Researcher: The target is a secreted protein from Actinomycetes, possibly just one domain of it: MALQDLPVMLGGFKLMITEAPSVKLKELEDGSMTPVVDRVSGEEQYVVTLFAKPLPVDGRRAGKGEEIRVNLPGDPGEGFEEGMYVELVNAVVNTYEIPDRNNPRVIASAGLWFKAAGLKPAARPSVVPNAA

The starting design is a 74-residue minibinder: SSKYYDSYRDALEEVLAEAKSEEERRKIEEAGRRILRSLRSLVRALASGKLPNPEEFFEEELEDYRRYLRELRQ

Backbone model:
Amino acid sequence: MALQDLPVMLGGFKLMITEAPSVKLKELEDGSMTPVVDRVSGEEQYVVTLFAKPLPVDGRRAGKGEEIRVNLPGDPGEGFEEGMYVELVNAVVNTYEIPDRNNPRVIASAGLWFKAAGLKPAARPSVVPNAA
Amino acid sequence: SSKYYDSYRDALEEVLAEAKSEEERRKIEEAGRRILRSLRSLVRALASGKLPNPEEFFEEELEDYRRYLRELRQ
């Protein structure tokens, strides 16, 4: 049994769009590209790329930011552009493993992938240092 | 390549030059190159001119990158 769609709290991060939402595509056998259809929604899936920057905690400075990609079950709506800060609606995380092409019993790579029900604009969070 | 990407690469080289052992160099290089790959969309966004105050934002992120790499030496 593998854990799936684990709820994740990303409220400890500022999430800035670095690549606007676009239809998720898959490559067919003939090399052409086709939209990925979400099995639950019946709609084309979208993907958005975010720069996730940890917020300062207890007066400590923020850590380094990293890129994450987030799969969406449908069109998140217009107006989501690069440089905007957003929040994820009902974010979940999943793991993946890619077997080695020469030995399928060996895991060549593993990682995380994210899904969310949607996006909404965020006010940029402000973290006040701990003061007496 | 863009000036933003070049700056990250230069910062990686700077910290690599500070390494005191092959083990430190290996750790810094591995982590530094991994992070560079995860910054490509940010670098494109910075270069596009669409981000507000891109130079101030970038200077902060570059310093965070440099600091992270230096902390790996410990």

Where does it sit?

Modeller: Its second and third helices cover target strands bearing Met16, Thr18 and Phe51, bordered by charged residues including Lys53, Lys64 and Glu67. All complexes here are computer models, so every binding outcome is a prediction. Each round mutates the parent, meaning the best binder so far.

Researcher: Round one changes serine 38 to arginine. In helix 2, the serine grazes target Glu67.

Modeller: The modelled interaction gets much weaker, with no reliable placement of the binder. Arginine may be too bulky here.

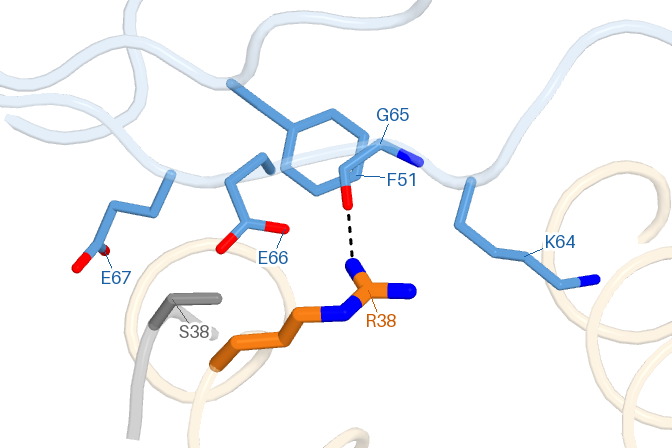
Serine 38 to arginine, with the old side chain gray, the new one orange, and target residues including Phe51 and Glu67 blue. The close-ups each come from a single predicted structure, whose polar contacts are dashed; the text goes by what most predictions agree on, which may be fewer bonds.

Researcher: What about leucine 42 to lysine with tyrosine 68 to aspartate? The leucine rests against target Thr18 and Phe51, the tyrosine against target Lys64.

Modeller: Together they are predicted to impair binding severely, leaving no convincing complex. Both put charges in place of packing side chains, so either could be responsible.

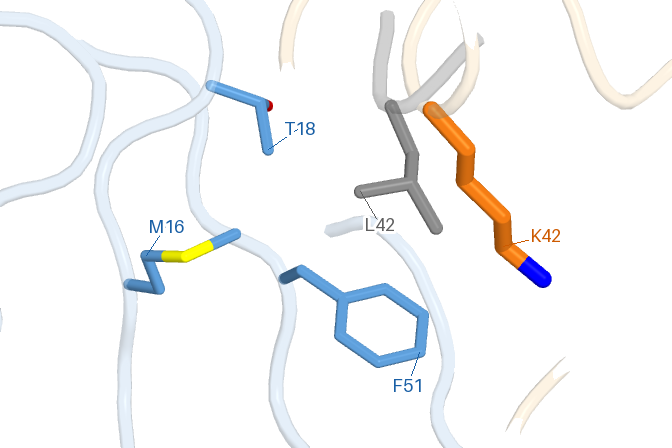
Leucine 42 to lysine, beside target Met16, Thr18 and Phe51.

Researcher: And arginine 40 to histidine with leucine 51 to glutamine? The arginine brushes target Glu67, while the leucine, in a loop, meets target Met16.

Modeller: The modelled interaction is far weaker and its geometry uncertain. Losing a nonpolar contact may contribute.

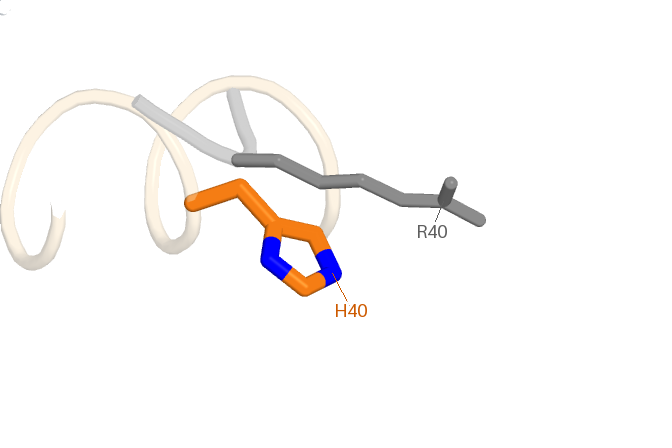
Arginine 40 to histidine, overlaid on the parent's pose, with no target residue near enough to draw.

Researcher: Serine 48 to glutamine? This helix 2 serine only skims target Glu82.

Modeller: Predicted binding is greatly impaired. No dependable arrangement emerges, and that faint contact doesn't explain why.

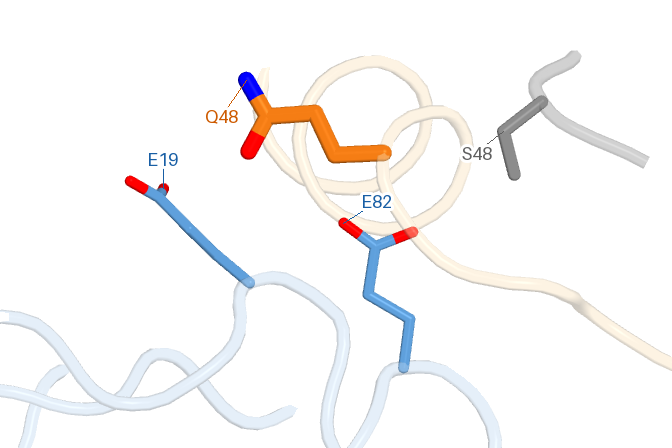
Serine 48 to glutamine, overlaid on the parent's pose near target Glu19 and Glu82.

Researcher: How about alanine 45 to glycine, where the methyl group touches target Thr18?

Modeller: The modelled interaction gets weaker, and the placement is doubtful. Glycine removes the methyl and probably loosens helix 2.

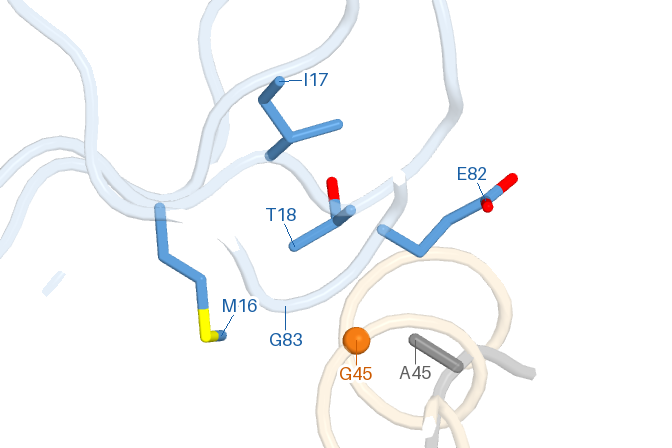
Alanine 45 to glycine, beside target Met16, Thr18 and Glu82.

Researcher: In helix 3, binder Asp64 forms a salt bridge with target Lys53. What does aspartate 64 to proline do?

Modeller: It is predicted to impair binding sharply, with no credible complex. Proline removes the charge and likely distorts the helix.

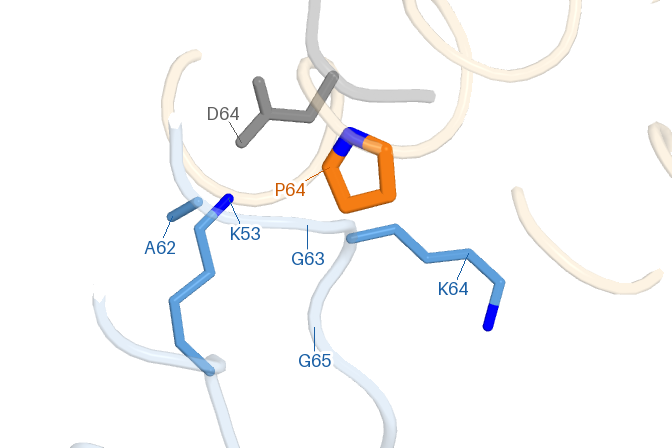
Aspartate 64 to proline, overlaid on the parent's pose near target Lys53 and Lys64.

Researcher: Leucine 42 to phenylalanine, at the contact with target Thr18 and Phe51?

Modeller: The modelled interaction becomes much weaker, and the binder's position is unresolved. Both side chains are hydrophobic, so size and shape probably matter here.

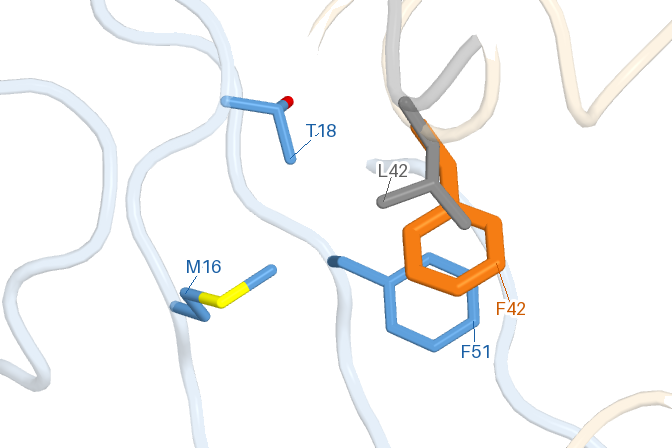
Leucine 42 to phenylalanine, beside target Met16, Thr18 and Phe51.

Researcher: Lysine 50 to arginine with aspartate 64 to valine? The loop lysine just reaches target Glu82, and the aspartate pairs with target Lys53.

Modeller: This pair heavily impairs predicted binding and gives no trustworthy placement. Valine cannot form a salt bridge and suits helices poorly, which may contribute. The starting design is still the parent.

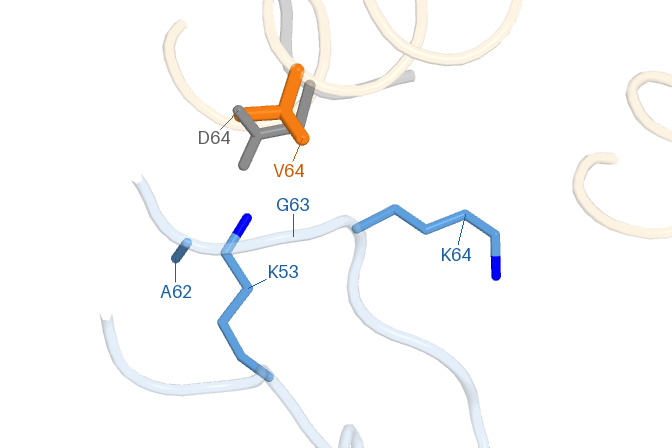
Aspartate 64 to valine, overlaid on the parent's pose near target Lys53 and Lys64.

Researcher: Alanine 45 to leucine, at the contact with target Thr18?

Modeller: The modelled interaction gets stronger, making this the parent. Leucine reaches target Met16 and Glu82 as well as Thr18, probably filling space that alanine leaves empty. Binder Lys50 also gains a salt bridge to target Glu82, and binder Asp64 settles against target Lys64.

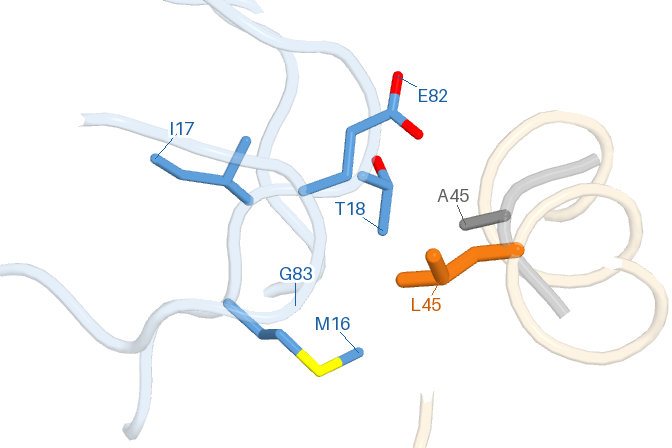
Alanine 45 to leucine, beside target Met16, Thr18 and Glu82.

Researcher: Aspartate 6 to lysine with isoleucine 35 to leucine? The aspartate, in helix 1, has no lasting target contact; the isoleucine, in helix 2, leans on target Lys64.

Modeller: They are predicted to improve binding, and both carry forward. Binder Leu35 touches target Lys64 and Glu66, although binder Leu45 loses target Met16. Leucine's shape may fit better, but the charge reversal could also help.

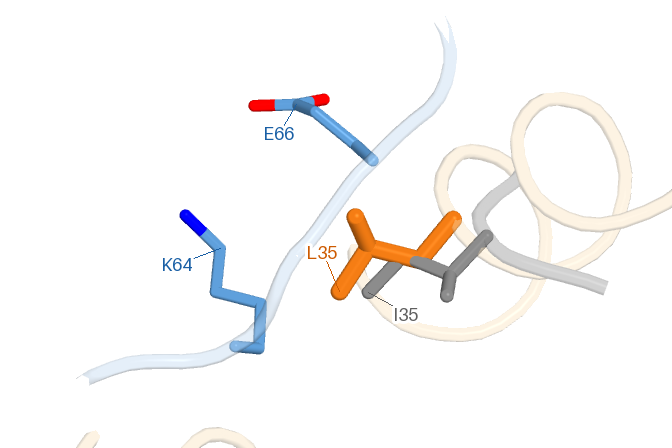
Isoleucine 35 to leucine, beside target Lys64 and Glu66.

Researcher: Leucine 35 to valine with glutamate 61 to aspartate? The leucine meets target Lys64 and Glu66; the helix 3 glutamate lies against target Phe51 and pairs with target Lys53.

Modeller: The modelled interaction weakens greatly. Neither replacement keeps a steady target contact, and binder Ser38 loses its backbone hydrogen bond to target Glu67. Binder Ser41 and Leu42 lose contacts with target Thr18 too. The shorter side chains probably lack reach.

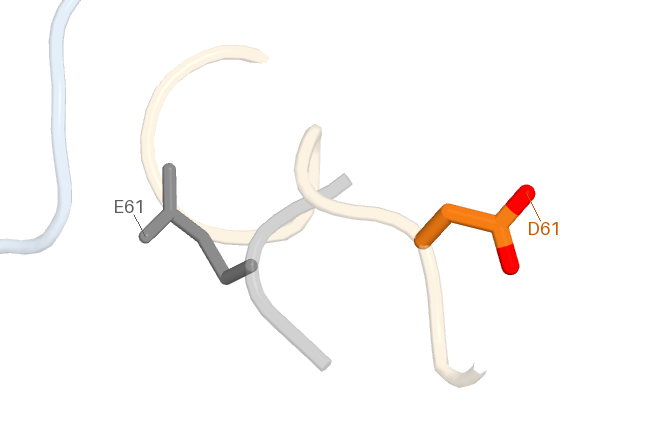
Glutamate 61 to aspartate, with the parent overlaid on the new pose and no target residue near enough to draw.

Researcher: Leucine 39 to methionine with phenylalanine 57 to valine? The leucine lightly brushes target Phe51, Gly65 and Glu67; the phenylalanine sits against target Met16 and Phe51.

Modeller: Predicted binding improves, and both mutations join the parent. Binder Met39 meets target Lys64, while binder Val57 has no steady contact. Binder Ser41 gains a backbone hydrogen bond to target Glu67, and binder Asp64 loses a salt bridge to target Arg61. Flexible methionine may help helix 2 settle, but neither mutation is isolated.

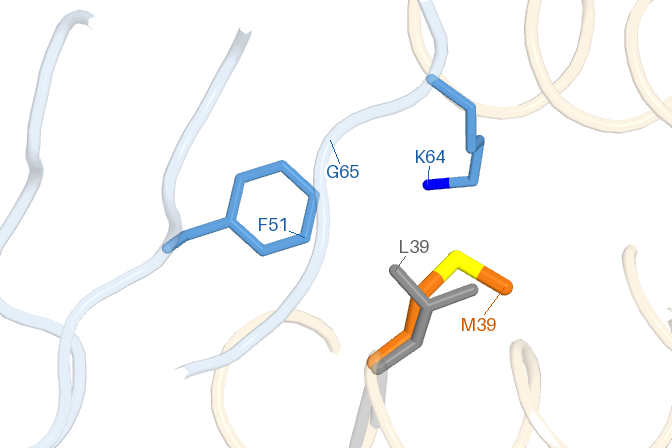
Leucine 39 to methionine, beside target Phe51, Lys64 and Gly65.

Researcher: Leucine 51 to histidine with arginine 67 to leucine? The leucine now grazes target Met16 and Gly83; the arginine lies against target Arg61 despite their like charges.

Modeller: The modelled interaction gets weaker. Histidine contacts target Met16 and the new leucine contacts target Arg61, which regains its bridge to binder Asp64. However, binder Tyr68 loses target Lys64, perhaps outweighing the relief from repulsion.

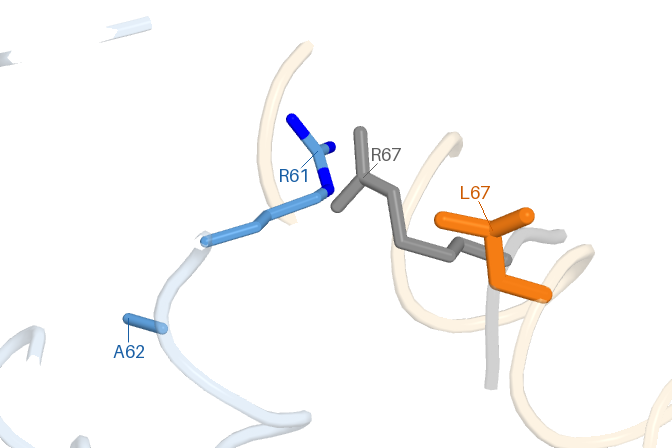
Arginine 67 to leucine, beside target Arg61 and Ala62.

Researcher: Leucine 42 to tyrosine with aspartate 64 to asparagine? The leucine touches target Thr18 and Phe51; the aspartate bridges to target Lys53 and rests on target Lys64.

Modeller: These are predicted to impair binding severely. Tyrosine keeps leucine's partners, while asparagine trades the salt bridge for hydrogen bonds to the backbone of target Ala62 and Gly63. Binder Arg34 and Leu35 lose target Glu66, and binder Tyr68 loses target Lys64. Added bulk, lost charge or both may shift the helices.

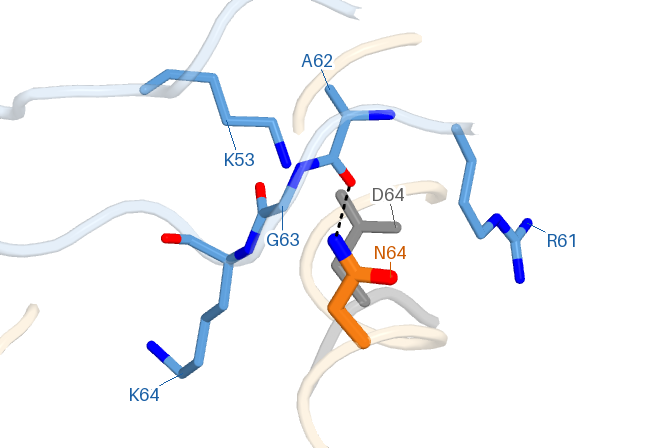
Aspartate 64 to asparagine, beside target Lys53, Ala62, Gly63 and Lys64.

Researcher: Lysine 50 to arginine alone, now that the lysine pairs with target Glu82?

Modeller: The modelled interaction is essentially unchanged, so the parent stays. Arginine keeps the salt bridge, suggesting either positive residue serves. That points toward binder Val64 as the problem in round eight, though the parent differs.

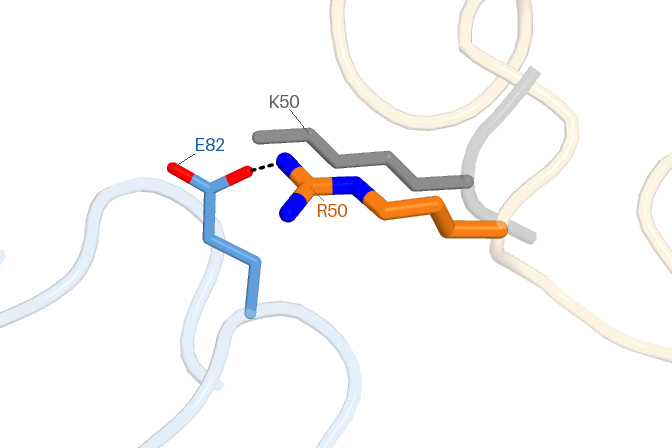
Lysine 50 to arginine, beside target Glu82.

Researcher: Arginine 40 to lysine with leucine 45 to glutamate? The arginine skims target Glu67, and the leucine rests on target Thr18.

Modeller: Predicted binding is greatly impaired, with no reliable complex. Glutamate may sacrifice nonpolar packing and repel target Glu82, although the lysine's share is unknown.

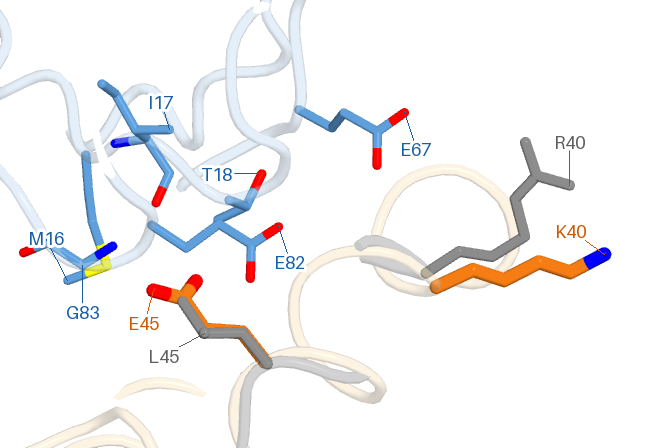
Leucine 45 to glutamate and arginine 40 to lysine, overlaid on the parent's pose near target Thr18, Glu67 and Glu82.

Researcher: Leucine 42 to glycine with glutamate 61 to leucine? Binder Leu42 covers target Thr18 and Phe51. The glutamate touches target Phe51, bridges target Lys53 and Lys64, and hydrogen-bonds to the backbone of target Gly65.

Modeller: The modelled interaction is far weaker, and the binder has no clear position. Removing packing and charge pairing together probably undermines both helices' contacts.

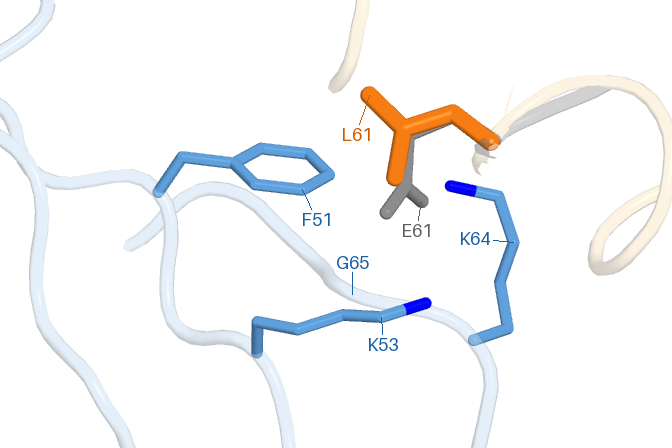
Glutamate 61 to leucine, overlaid on the parent's pose near target Phe51, Lys53 and Lys64.

Researcher: And glutamate 61 to valine alone, starting from those same contacts?

Modeller: It is predicted to impair binding sharply, leaving the complex uncertain. Alongside the aspartate and leucine variants, this suggests the position needs both length and negative charge.

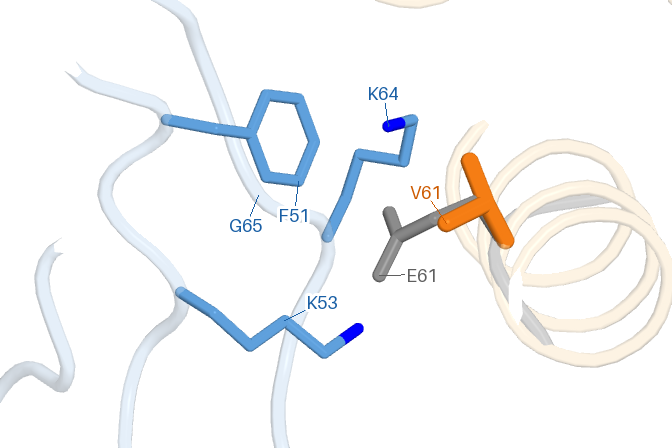
Glutamate 61 to valine, overlaid on the parent's pose near target Phe51, Lys53 and Lys64.

Researcher: Which design is best overall?

Modeller: The one from round twelve, whose modelled interaction is far stronger than the starting design's, with a confidently predicted interface. It carries aspartate 6 to lysine, isoleucine 35 to leucine, leucine 39 to methionine, alanine 45 to leucine and phenylalanine 57 to valine.

Its sequence is: SSKYYKSYRDALEEVLAEAKSEEERRKIEEAGRRLLRSMRSLVRLLASGKLPNPEEVFEEELEDYRRYLRELRQ

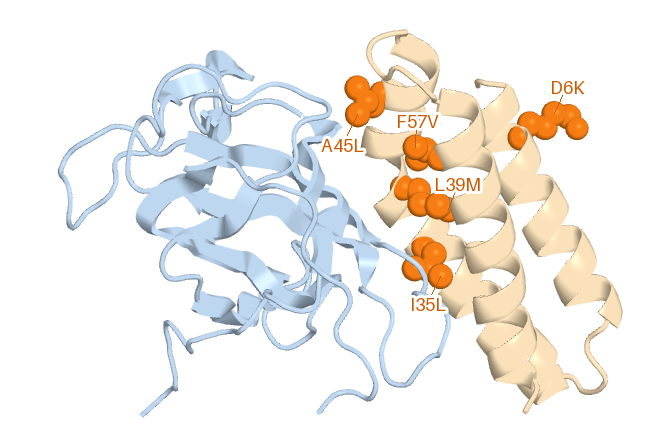
The whole final complex, with the target pale blue, the binder pale orange and side chains that differ from the start as orange spheres.

Researcher: What does this target want from a binder?

Modeller: On helix 2, the predictions favor aliphatic side chains: binder Leu42 against target Thr18 and Phe51, and binder Leu45 against target Thr18. Binder Leu35 and Met39 appear to suit the nonpolar stem of target Lys64, though each comes with a second mutation. Small binder Ser38 and Ser41 hydrogen-bond with target Glu67.

On helix 3, they favor acids: binder Glu61 reaching target Lys53 and Lys64, and binder Asp64 pairing with target Lys53. Elsewhere, positive binder Arg34, Arg44 and Lys50 meet target Glu66, Glu19 and Glu82, respectively.

In the binder, they argue against larger residues at 38 and 48, aromatics at 42, glycine or proline in the contacting helices, and loss of either acid. Less certainly, they also disfavor charges at 42 and 45.